The target was the bacterial enamine deaminase RidA.

Target sequence: MSSHRGVVSGHGPQPTGSYPHAHVHGGVVWVTAQAGRDPGSGELVPGGIEGQLSQAIDNLDAILEDCDSSLDRVIRTQIMYTDPDDADMIDAVCARRFHAPPPVRTAWGVKFLAAEPGSEVVRVQIDCVAELR

Starting minibinder sequence: MKEYSKIYIRESPDYLRVSMAKNIGNTYLSAYAYRRDGKIYVSFAQYYKDEYEEKYTPTPPVEMTREELEDLIKLFE

This is the structural model for those sequences.
């Protein structure tokens, strides 16, 4: 029988629902999807798709720190985005932030992402699976 | 309106990530640095968006030595 451990990181934005930042099981870390939110204020950062995705990736790294992992240990990402025209910019950001060997990636378009009312829309979310250590 | 800036740093003996950005008007400027195989790499990017266009221009990562970075800093002294 395997066991798993839920982790709520002090470094990432607070979860808005009933779920932890990550689970650790069998040497693997499963991280909840992150949007481009400032971890202190909780607000979406400026800079469109580049700003949002870069911040989301920083949030992943911060959560991974609390799980004894890092972006270098990420083996899989899943990316949800709302505007099909963002695909090339998403790829460029990921190429800049995940270097060899890059994680495998699944990406798909969604009609909307969970967001509070306001002028700026959540354009992208990214989660990841990483190895410990 | 309000200016935006951020700095994210994570450092340990075998891991370094630095992400810096600021937003001025329609322009978002960013810098990303990381350690790989004992070397430091830096990449800059510009993101611009107005009602007519949206453009993202990152640079390739470039290795920079500590000495080169220190020399650049001295230009501001």
């Amino acid at each position: 029988m395997s066991s798993h451990r839920g982790v709520v990181s002090g470094h990432g934005p607070q979860p808005t629902g009933s779920y932890p930042h990550a689970h650790v099981h069998g040497g693997v870390v499963w991280v909840t999807a992150q949007a481009g939110r400032d971890p202190g204020s909780g607000e979406l950062v400026p800079g469109g798709i580049e700003g949002q995705l870069s911040q989301a990736i920083d949030n992943l790294d911060a959560i991974l720190e609390d799980c004894d992992s890092s972006l270098d240990r990420v083996i899989r990402t899943q990316i949800m985005y709302t505007d099909p025209d963002d695909a090339d910019m998403i790829d460029a950001v990921c190429a800049r932030r995940f270097h060899a060997p890059p994680p495998v990636r699944t990406a798909w378009g969604v009609k909307f992402l969970a967001a509070e009312p306001g002028s700026e829309v959540v354009r992208v979310q990214i989660d990841c699976v990483a190895e410990l250590r | 309106m309000k200016e935006y800036s951020k700095i994210y740093i994570r450092e340990s003996p075998d891991y370094l990530r630095v992400s810096m950005a600021k937003n001025i008007g329609n322009t978002y400027l960013s810098a990303y640095a990381y350690r790989r195989d004992g070397k430091i790499y830096v990449s800059f990017a510009q993101y611009y968006k107005d009602e007519y266009e949206e453009k993202y221009t990152p640079t390739p990562p470039v290795e920079m030595t500590r000495e080169e970075l220190e020399d650049l800093i001295k230009l501001f002294e």

All structures and binding changes described here were computed, not measured.

The first candidate was A21G+P58F+D71E. Binder Pro58 grazed target Arg96, while the other two positions had no steady contact with RidA. Placed in the starting design, which served as the parent, these mutations shifted predicted binding very unfavorably. No reliable bound arrangement emerged. Glycine in a strand can loosen a sheet, but the loss could not be assigned to any one mutation.

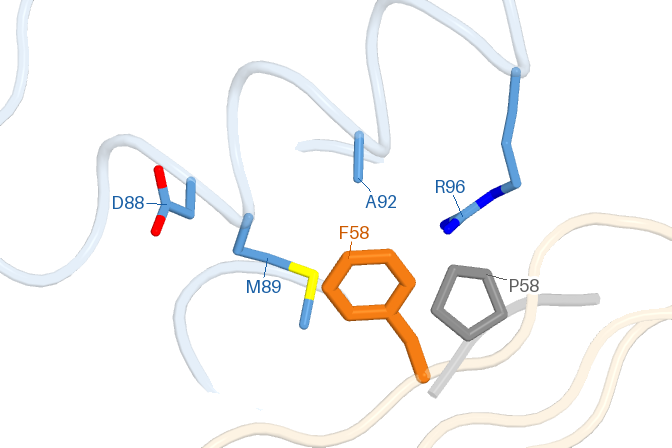
P58F is shown near target Met89, Ala92 and Arg96, with the old side chain gray, the new one orange and target residues blue. The close-ups each come from a single predicted structure, whose polar contacts are dashed; the description keeps to bonds found in a majority of the models.

In S5T+S12R+P58F, the same proline was replaced along with two binder serines that had no regular partners on the target. Predicted binding went down. Binder Phe58 rested against target Ala92 and Arg96, and binder Arg12 formed a salt bridge with target Glu65, close to the target's like-charged Arg133. Meanwhile, binder Arg10 lost its contacts with target Ser70 and the backbone of Asp61 and Ser69, so the new interactions may have come at the expense of old ones.

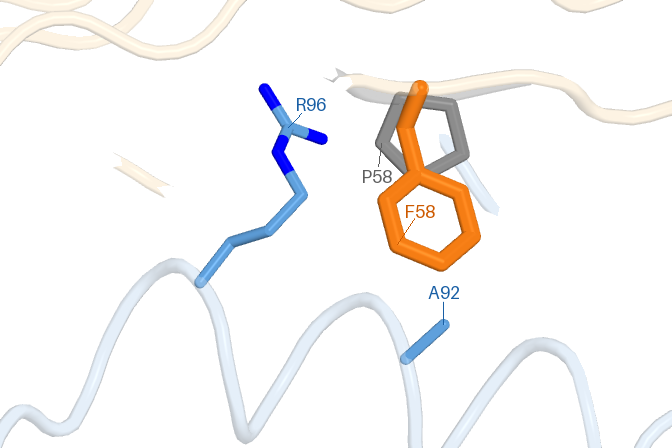
P58F is shown with target Ala92 and Arg96.

K6L+N23I+Y56N changed three contacting residues. Binder Lys6 had bonded to target Gln55 and Asp58, and binder Asn23 had leaned on target Pro46. Binder Tyr56 had hydrogen-bonded to target Glu50 and Arg96 while covering Met89, Ala92 and Val93. With the parent as reference, modelled affinity decreased sharply, and the binder could not be placed with confidence. Losing a salt bridge and a well-packed ring together was a plausible cause.

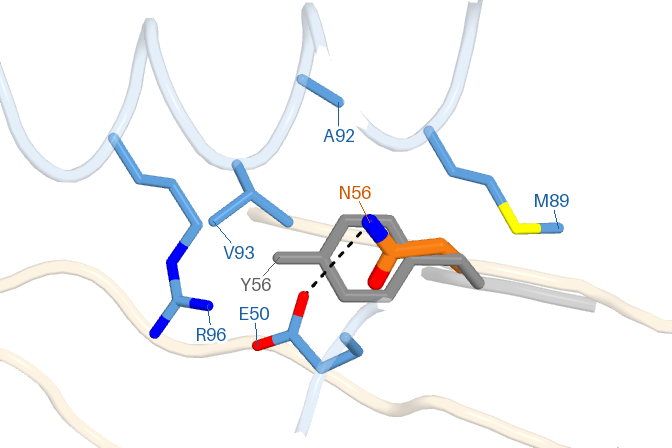
Y56N appears among target Glu50, Met89, Ala92, Val93 and Arg96.

Next came Y8R+R36E+S43D. Binder Tyr8 had lain across target Asp58 and Asp61, hydrogen-bonding to Asp61 and the Ala62 backbone. Binder Arg36 had skimmed target His99 and Ala100, and binder Ser43 had hydrogen-bonded to target Arg96. The effect on computed binding was detrimental. Binder Arg8 and Asp43 made salt bridges with target Asp61 and Arg96, respectively, but these apparently did not repay the lost hydrogen bonds and the separation of binder Tyr32 from target Arg96.

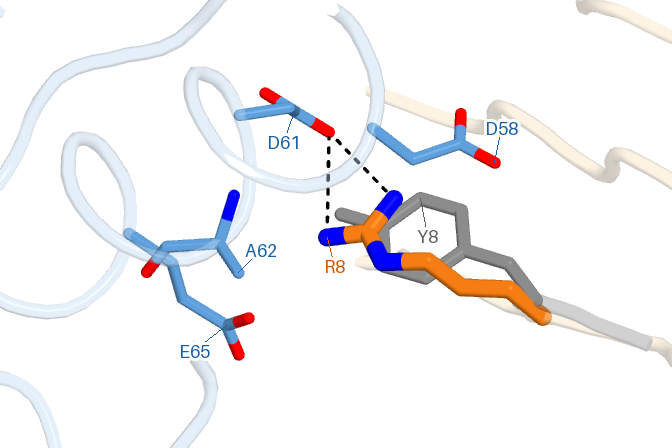
Y8R is drawn with target Asp58, Asp61, Ala62 and Glu65.

S12R+P58F revisited the binder's unengaged Ser12 and its Pro58, at the edge of target Arg96. Predicted affinity turned out lower, so the earlier decline had not required S5T. Binder Arg12 again paired with target Glu65, while binder Phe58 settled against target Met89 and Ala92. Binder Ser30 and the Ser43 backbone lost hydrogen bonds to target Arg96, suggesting that the bulky ring disturbed its surroundings.

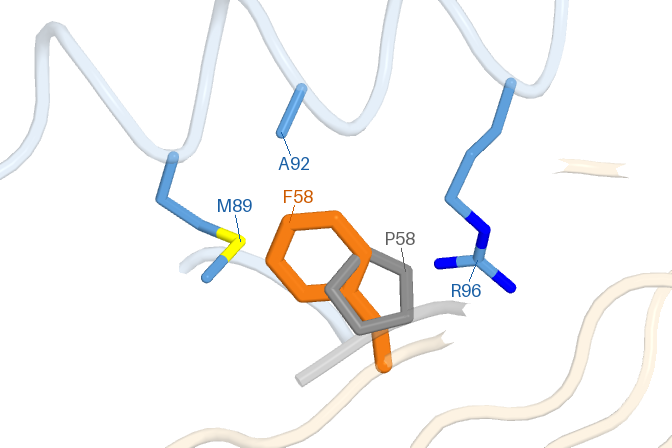
P58F appears beside target Met89, Ala92 and Arg96.

Y4F+K6Q+A45G altered binder Tyr4, which lay on target Val45 and Pro46, binder Lys6, the partner of target Gln55 and Asp58, and binder Ala45, which brushed target Glu50 and Arg96. In the parent, these mutations left predicted binding about where it was. Binder Phe4 had no lasting contact, and binder Gln6 moved against target Val45. Either the old contacts were dispensable or new ones compensated, such as those from binder Arg17 to target Leu71 and Arg97. The parent was retained.

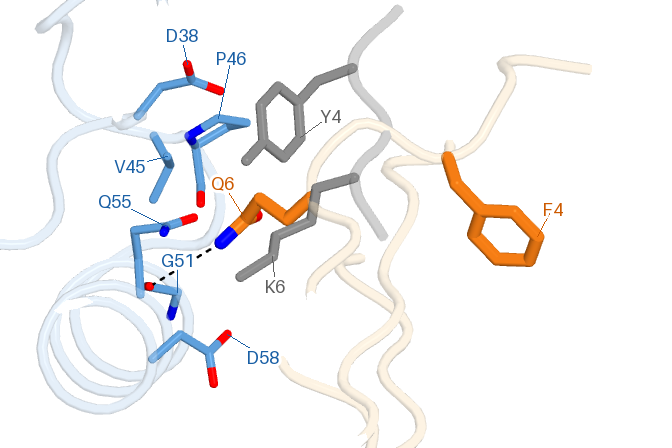
K6Q and Y4F are shown with target Val45, Pro46, Gln55 and Asp58.

Y8R+Y15R+R17N faced an acidic stretch of RidA. Both binder tyrosines had hydrogen-bonded to target Asp61, with binder Tyr15 also contacting target Ser70, Leu71 and Asp72. Binder Arg17 had engaged target Asp72 and His99. Computed binding went down steeply, leaving no trustworthy complex to inspect. Changing all three neighbors probably removed too much of this patch at once.

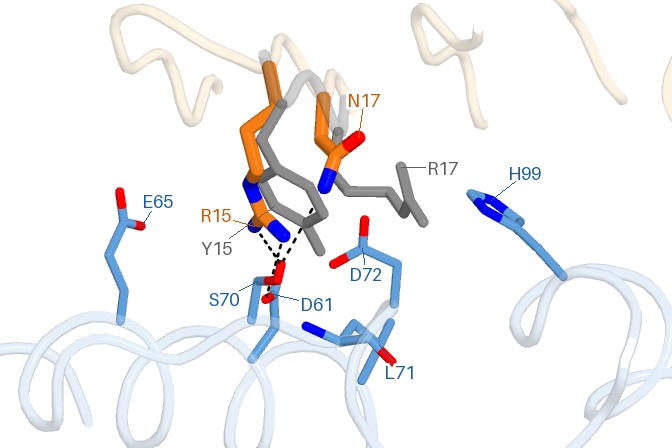
Y15R and R17N appear with target Asp61, Ser70, Leu71, Asp72 and His99.

K6R+N23S+R36K made conservative exchanges at binder positions that met, in order, target Gln55 and Asp58, target Pro46, and the fringe of target His99 and Ala100. Relative to the parent, predicted affinity was roughly maintained. Binder Arg6 preserved the lysine's hydrogen bond and salt bridge, as suits another long, positive side chain. Binder Ser23 and Lys36 made little or no contact, apparently at little cost. These mutations were not carried forward.

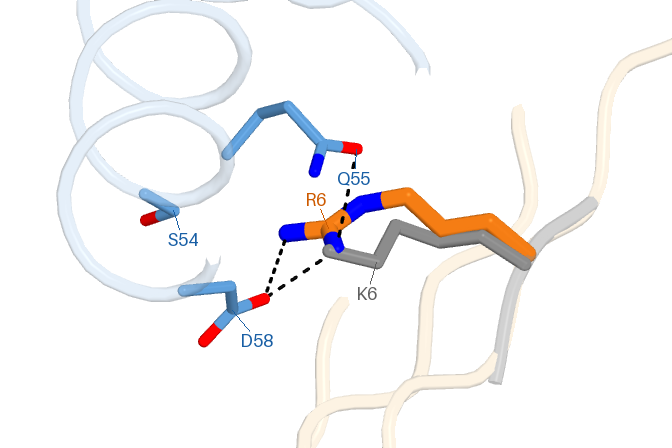
K6R is drawn beside target Ser54, Gln55 and Asp58.

Y32E+S43R+K49W replaced binder Tyr32, which lay against target Arg96 and Arg97, binder Ser43, another partner of that Arg96, and binder Lys49, which just reached target Arg123. The effect on modelled binding was severely detrimental, and no dependable placement was found. Removing an aromatic surface while putting a positive charge beside target Arg96 may have been responsible.

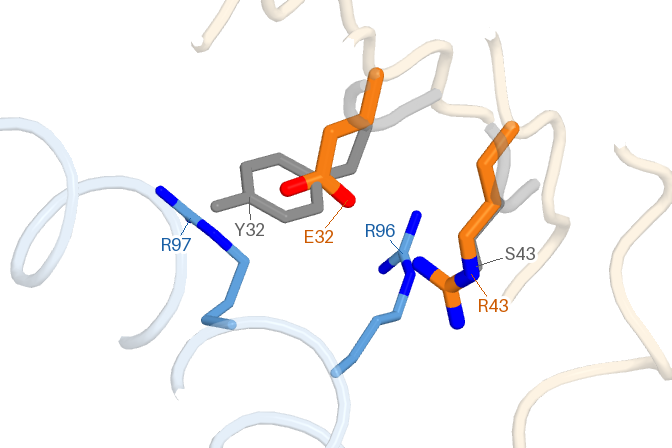
Y32E and S43R are overlaid on the parent's pose beside target Arg96 and Arg97.

In E11K+F44L+E54S, the main contacting residue was binder Glu54, which formed a salt bridge with target Arg123 and touched Met89, though it sat near the target's acidic Asp86. Binder Phe44 only grazed target Arg96, and binder Glu11 had no steady partner. Predicted affinity turned out far lower, with the binding geometry unresolved. The missing salt bridge could have mattered, as could altered packing within the binder.

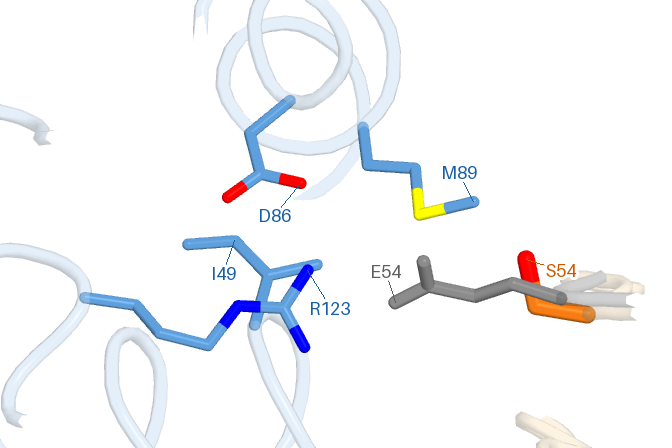
E54S is superimposed on the parent's pose near target Asp86, Met89 and Arg123.

R36Q+A45G+Q46K involved only marginal contacts: binder Arg36 with target His99 and Ala100, binder Ala45 with target Glu50 and Arg96, and nothing persistent for binder Gln46. Introduced into the parent, the mutations shifted computed binding very unfavorably, and no credible complex resulted. The contacts did not explain this, particularly as A45G had been tolerated in other company.

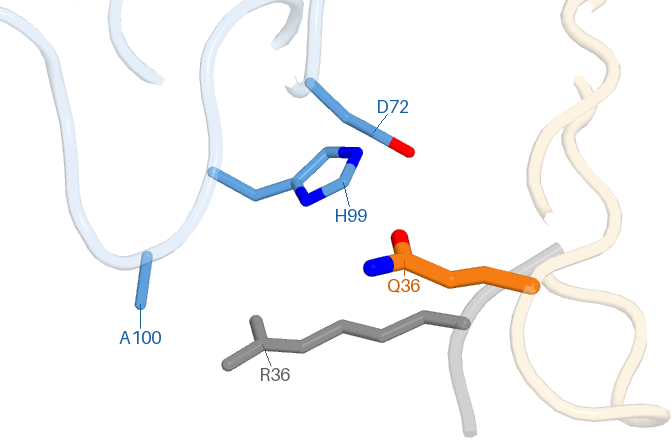
R36Q is overlaid on the parent's pose with target Asp72, His99 and Ala100.

S12R+M20L+E77Q changed three binder residues that had no consistent contact with RidA. Predicted binding went up, and this candidate became the parent. Binder Arg12 bridged to target Glu65 despite the nearby target Arg133, while binder Arg10 gave up its bonds to target Asp61 and Ser69. Binder Leu20 and Gln77 stayed off the interface but may have helped indirectly, so the new bridge could not take sole credit. The result also made P58F the likelier culprit in the earlier S12R candidates.

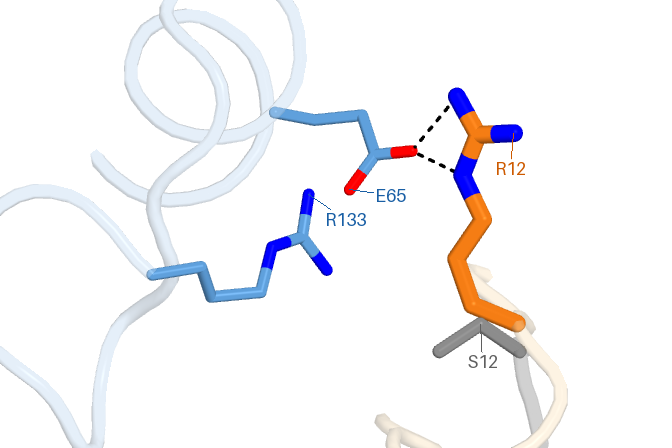
S12R is shown with target Glu65 and Arg133.

S30D+V62K followed. Binder Ser30 had hydrogen-bonded to target Glu50 and Arg96, whereas binder Val62 sat in a loop without a target partner. Against the new parent, modelled affinity increased, and both mutations were carried forward. Binder Asp30 formed a salt bridge with target Arg96, which may have outweighed repulsion from target Glu50. Binder Ser19 also gained a hydrogen bond to target Arg97, and binder Arg17 met target Leu71. Binder Lys62 made no steady contact, though its contribution was not tested separately.

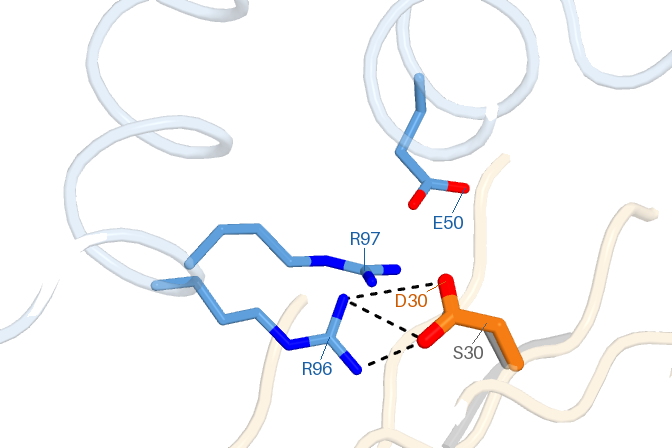
S30D appears with target Glu50, Arg96 and Arg97.

Of the binder residues changed in N23T+Y52D+T57S, only Asn23 had a regular partner, target Pro46. The effect on predicted binding was strongly detrimental, and the binder's position became uncertain. Since serine had been tolerated at position 23, the old contacts offered no clear explanation.

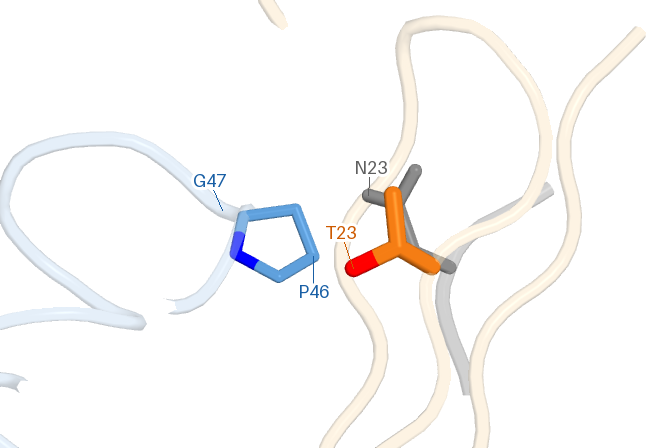
N23T is superimposed on the parent's pose beside target Pro46 and Gly47.

R12V+N23E+E54F replaced the binder residues that formed salt bridges with target Glu65 and Arg123, plus the asparagine resting on target Pro46. Computed affinity turned out much lower, with no convincing bound structure. Hydrophobic side chains could not reproduce either charge pair, a likely cost that fitted the earlier decline when binder Glu54 was among the residues replaced.

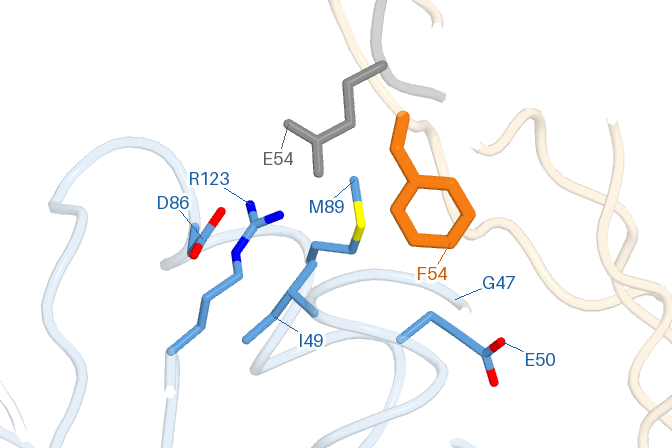
E54F is overlaid on the parent's pose near target Ile49, Asp86, Met89 and Arg123.

Y15R+R17E+Y47N altered two patches. Binder Tyr15 and Arg17 had together covered target Asp61, Ser70, Leu71, Asp72 and His99, while binder Tyr47 had lain over target Gly47, Gly48, Glu50 and Met89. Placed in the parent, the mutations left predicted binding essentially where it was, and they were not kept. Binder Arg15 formed salt bridges with target Asp61, Glu65 and Asp72, binder Glu17 paired with target Arg97, and binder Asn47 hydrogen-bonded to the backbone of target Gly47. Complementary polar contacts seemed to offset the lost aromatic packing.

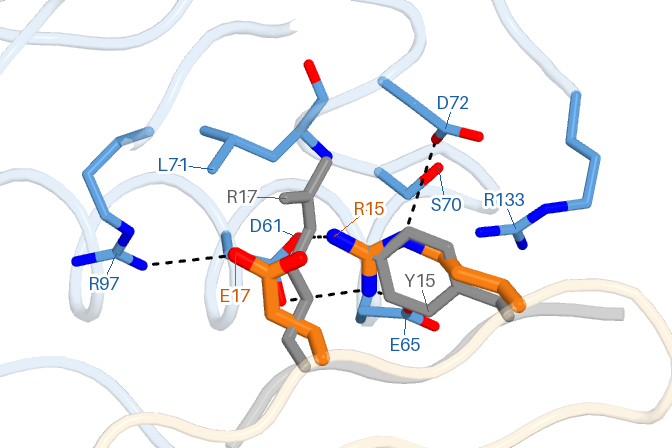
Y15R and R17E are drawn with target Asp61, Glu65, Asp72 and Arg97.

In S19Y+R36M, binder Ser19 had hydrogen-bonded to target Asp58 and Arg97, and binder Arg36 had skimmed target His99 and Ala100. Modelled binding went down. Binder Tyr19 hydrogen-bonded to target Ser54 and pressed against it and Asp58, while binder Met36 rested on target His99. The added packing may have been a poor exchange for the small serine's hydrogen bonds, although neither mutation was tested alone.

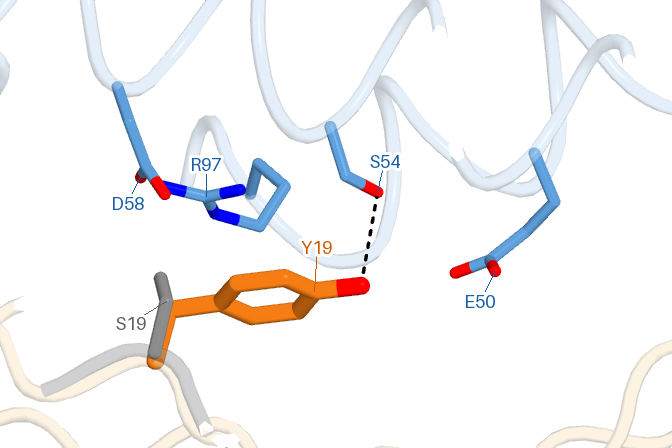
S19Y is shown among target Glu50, Ser54, Asp58 and Arg97.

N23I+S43I put isoleucine at the binder positions that touched target Pro46 and hydrogen-bonded to target Arg96. Compared with the parent, predicted affinity decreased greatly. Both isoleucines still touched those partners, but position 43 lost its hydrogen bonds, and binder Asp30 lost its salt bridge to target Arg96. A branched hydrophobic side chain probably disrupted the polar network around that arginine.

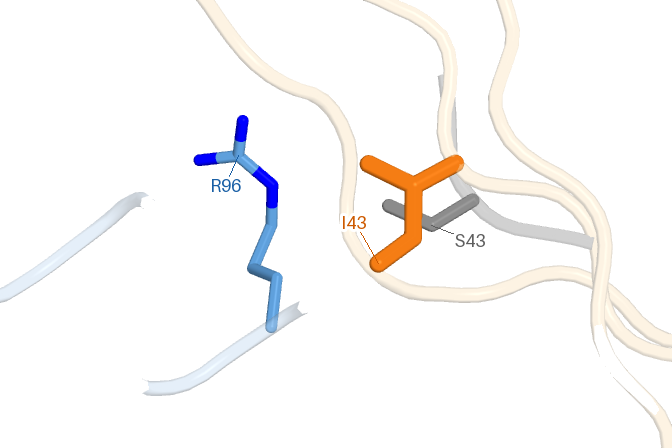
S43I appears beside target Arg96.

R17T+Y34H changed binder Arg17, which contacted target Leu71, Asp72 and His99, and binder Tyr34, which leaned on the same histidine. Predicted affinity turned out about unchanged, and the parent stayed. Binder Thr17 only brushed target Asp61, while binder His34 kept the ring contact with target His99. New interactions may have compensated, including a salt bridge from binder Asp14 to target Arg133 and a hydrogen bond from binder Tyr32 to target His99.

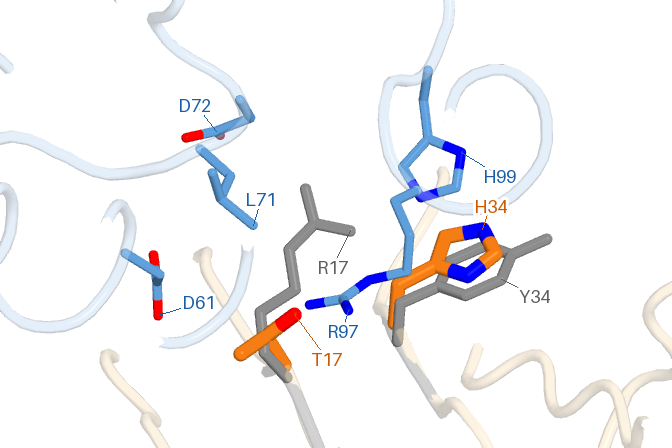
R17T and Y34H are shown with target Asp61, Leu71, Asp72 and His99.

The best design overall carried S12R+M20L+S30D+V62K+E77Q. It was predicted to bind far better than the starting design, with a confidently modelled interface.

Final sequence: MKEYSKIYIRERPDYLRVSLAKNIGNTYLDAYAYRRDGKIYVSFAQYYKDEYEEKYTPTPPKEMTREELEDLIKLFQ

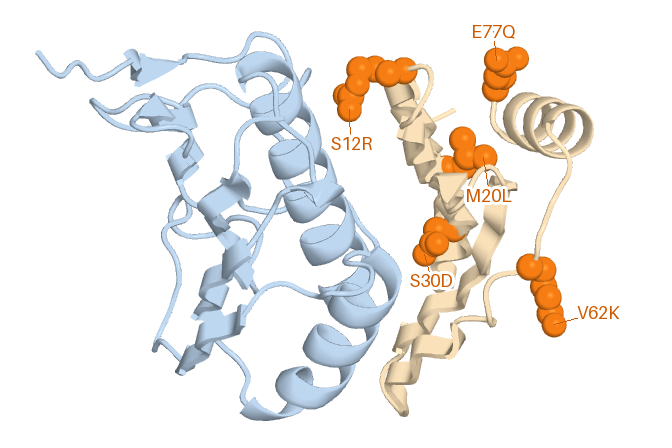
The whole final complex is shown with the target pale blue, the binder pale orange and the side chains that differ from the start as orange spheres.

Against RidA, the predictions favored a sheet presenting tyrosines interspersed with small polar residues and matched charges. The clearest preference was around target Arg96, served by binder Asp30 and Ser43, with binder Tyr56 hydrogen-bonding to it while covering target Met89, Ala92 and Val93. Every candidate that replaced binder Ser43 fared worse, whether with aspartate, arginine or isoleucine. Further packing came from binder Tyr28 and Tyr47 on the target loop around Gly47, and from binder Tyr32 on target Arg97.

The target's acidic Asp58, Asp61, Glu65 and Asp72 suited hydrogen-bond donors and positive charges on the binder: lysine or arginine at position 6, tyrosine at 8, arginine at 12 and serine at 19. On the other flank, binder Glu54 complemented target Arg123. Binder positions 4, 6, 15, 17, 34 and 47 accepted alternatives in some combinations where other contacts appeared.

The predictions disfavored candidates with bulky residues at binder positions 19, 43 or 58, and those that gave up binder Tyr8, Tyr32, Glu54 or Tyr56. Because mutations always came in groups, these preferences remained inferences, but together they favored adding complementary charges while preserving the polar network around target Arg96.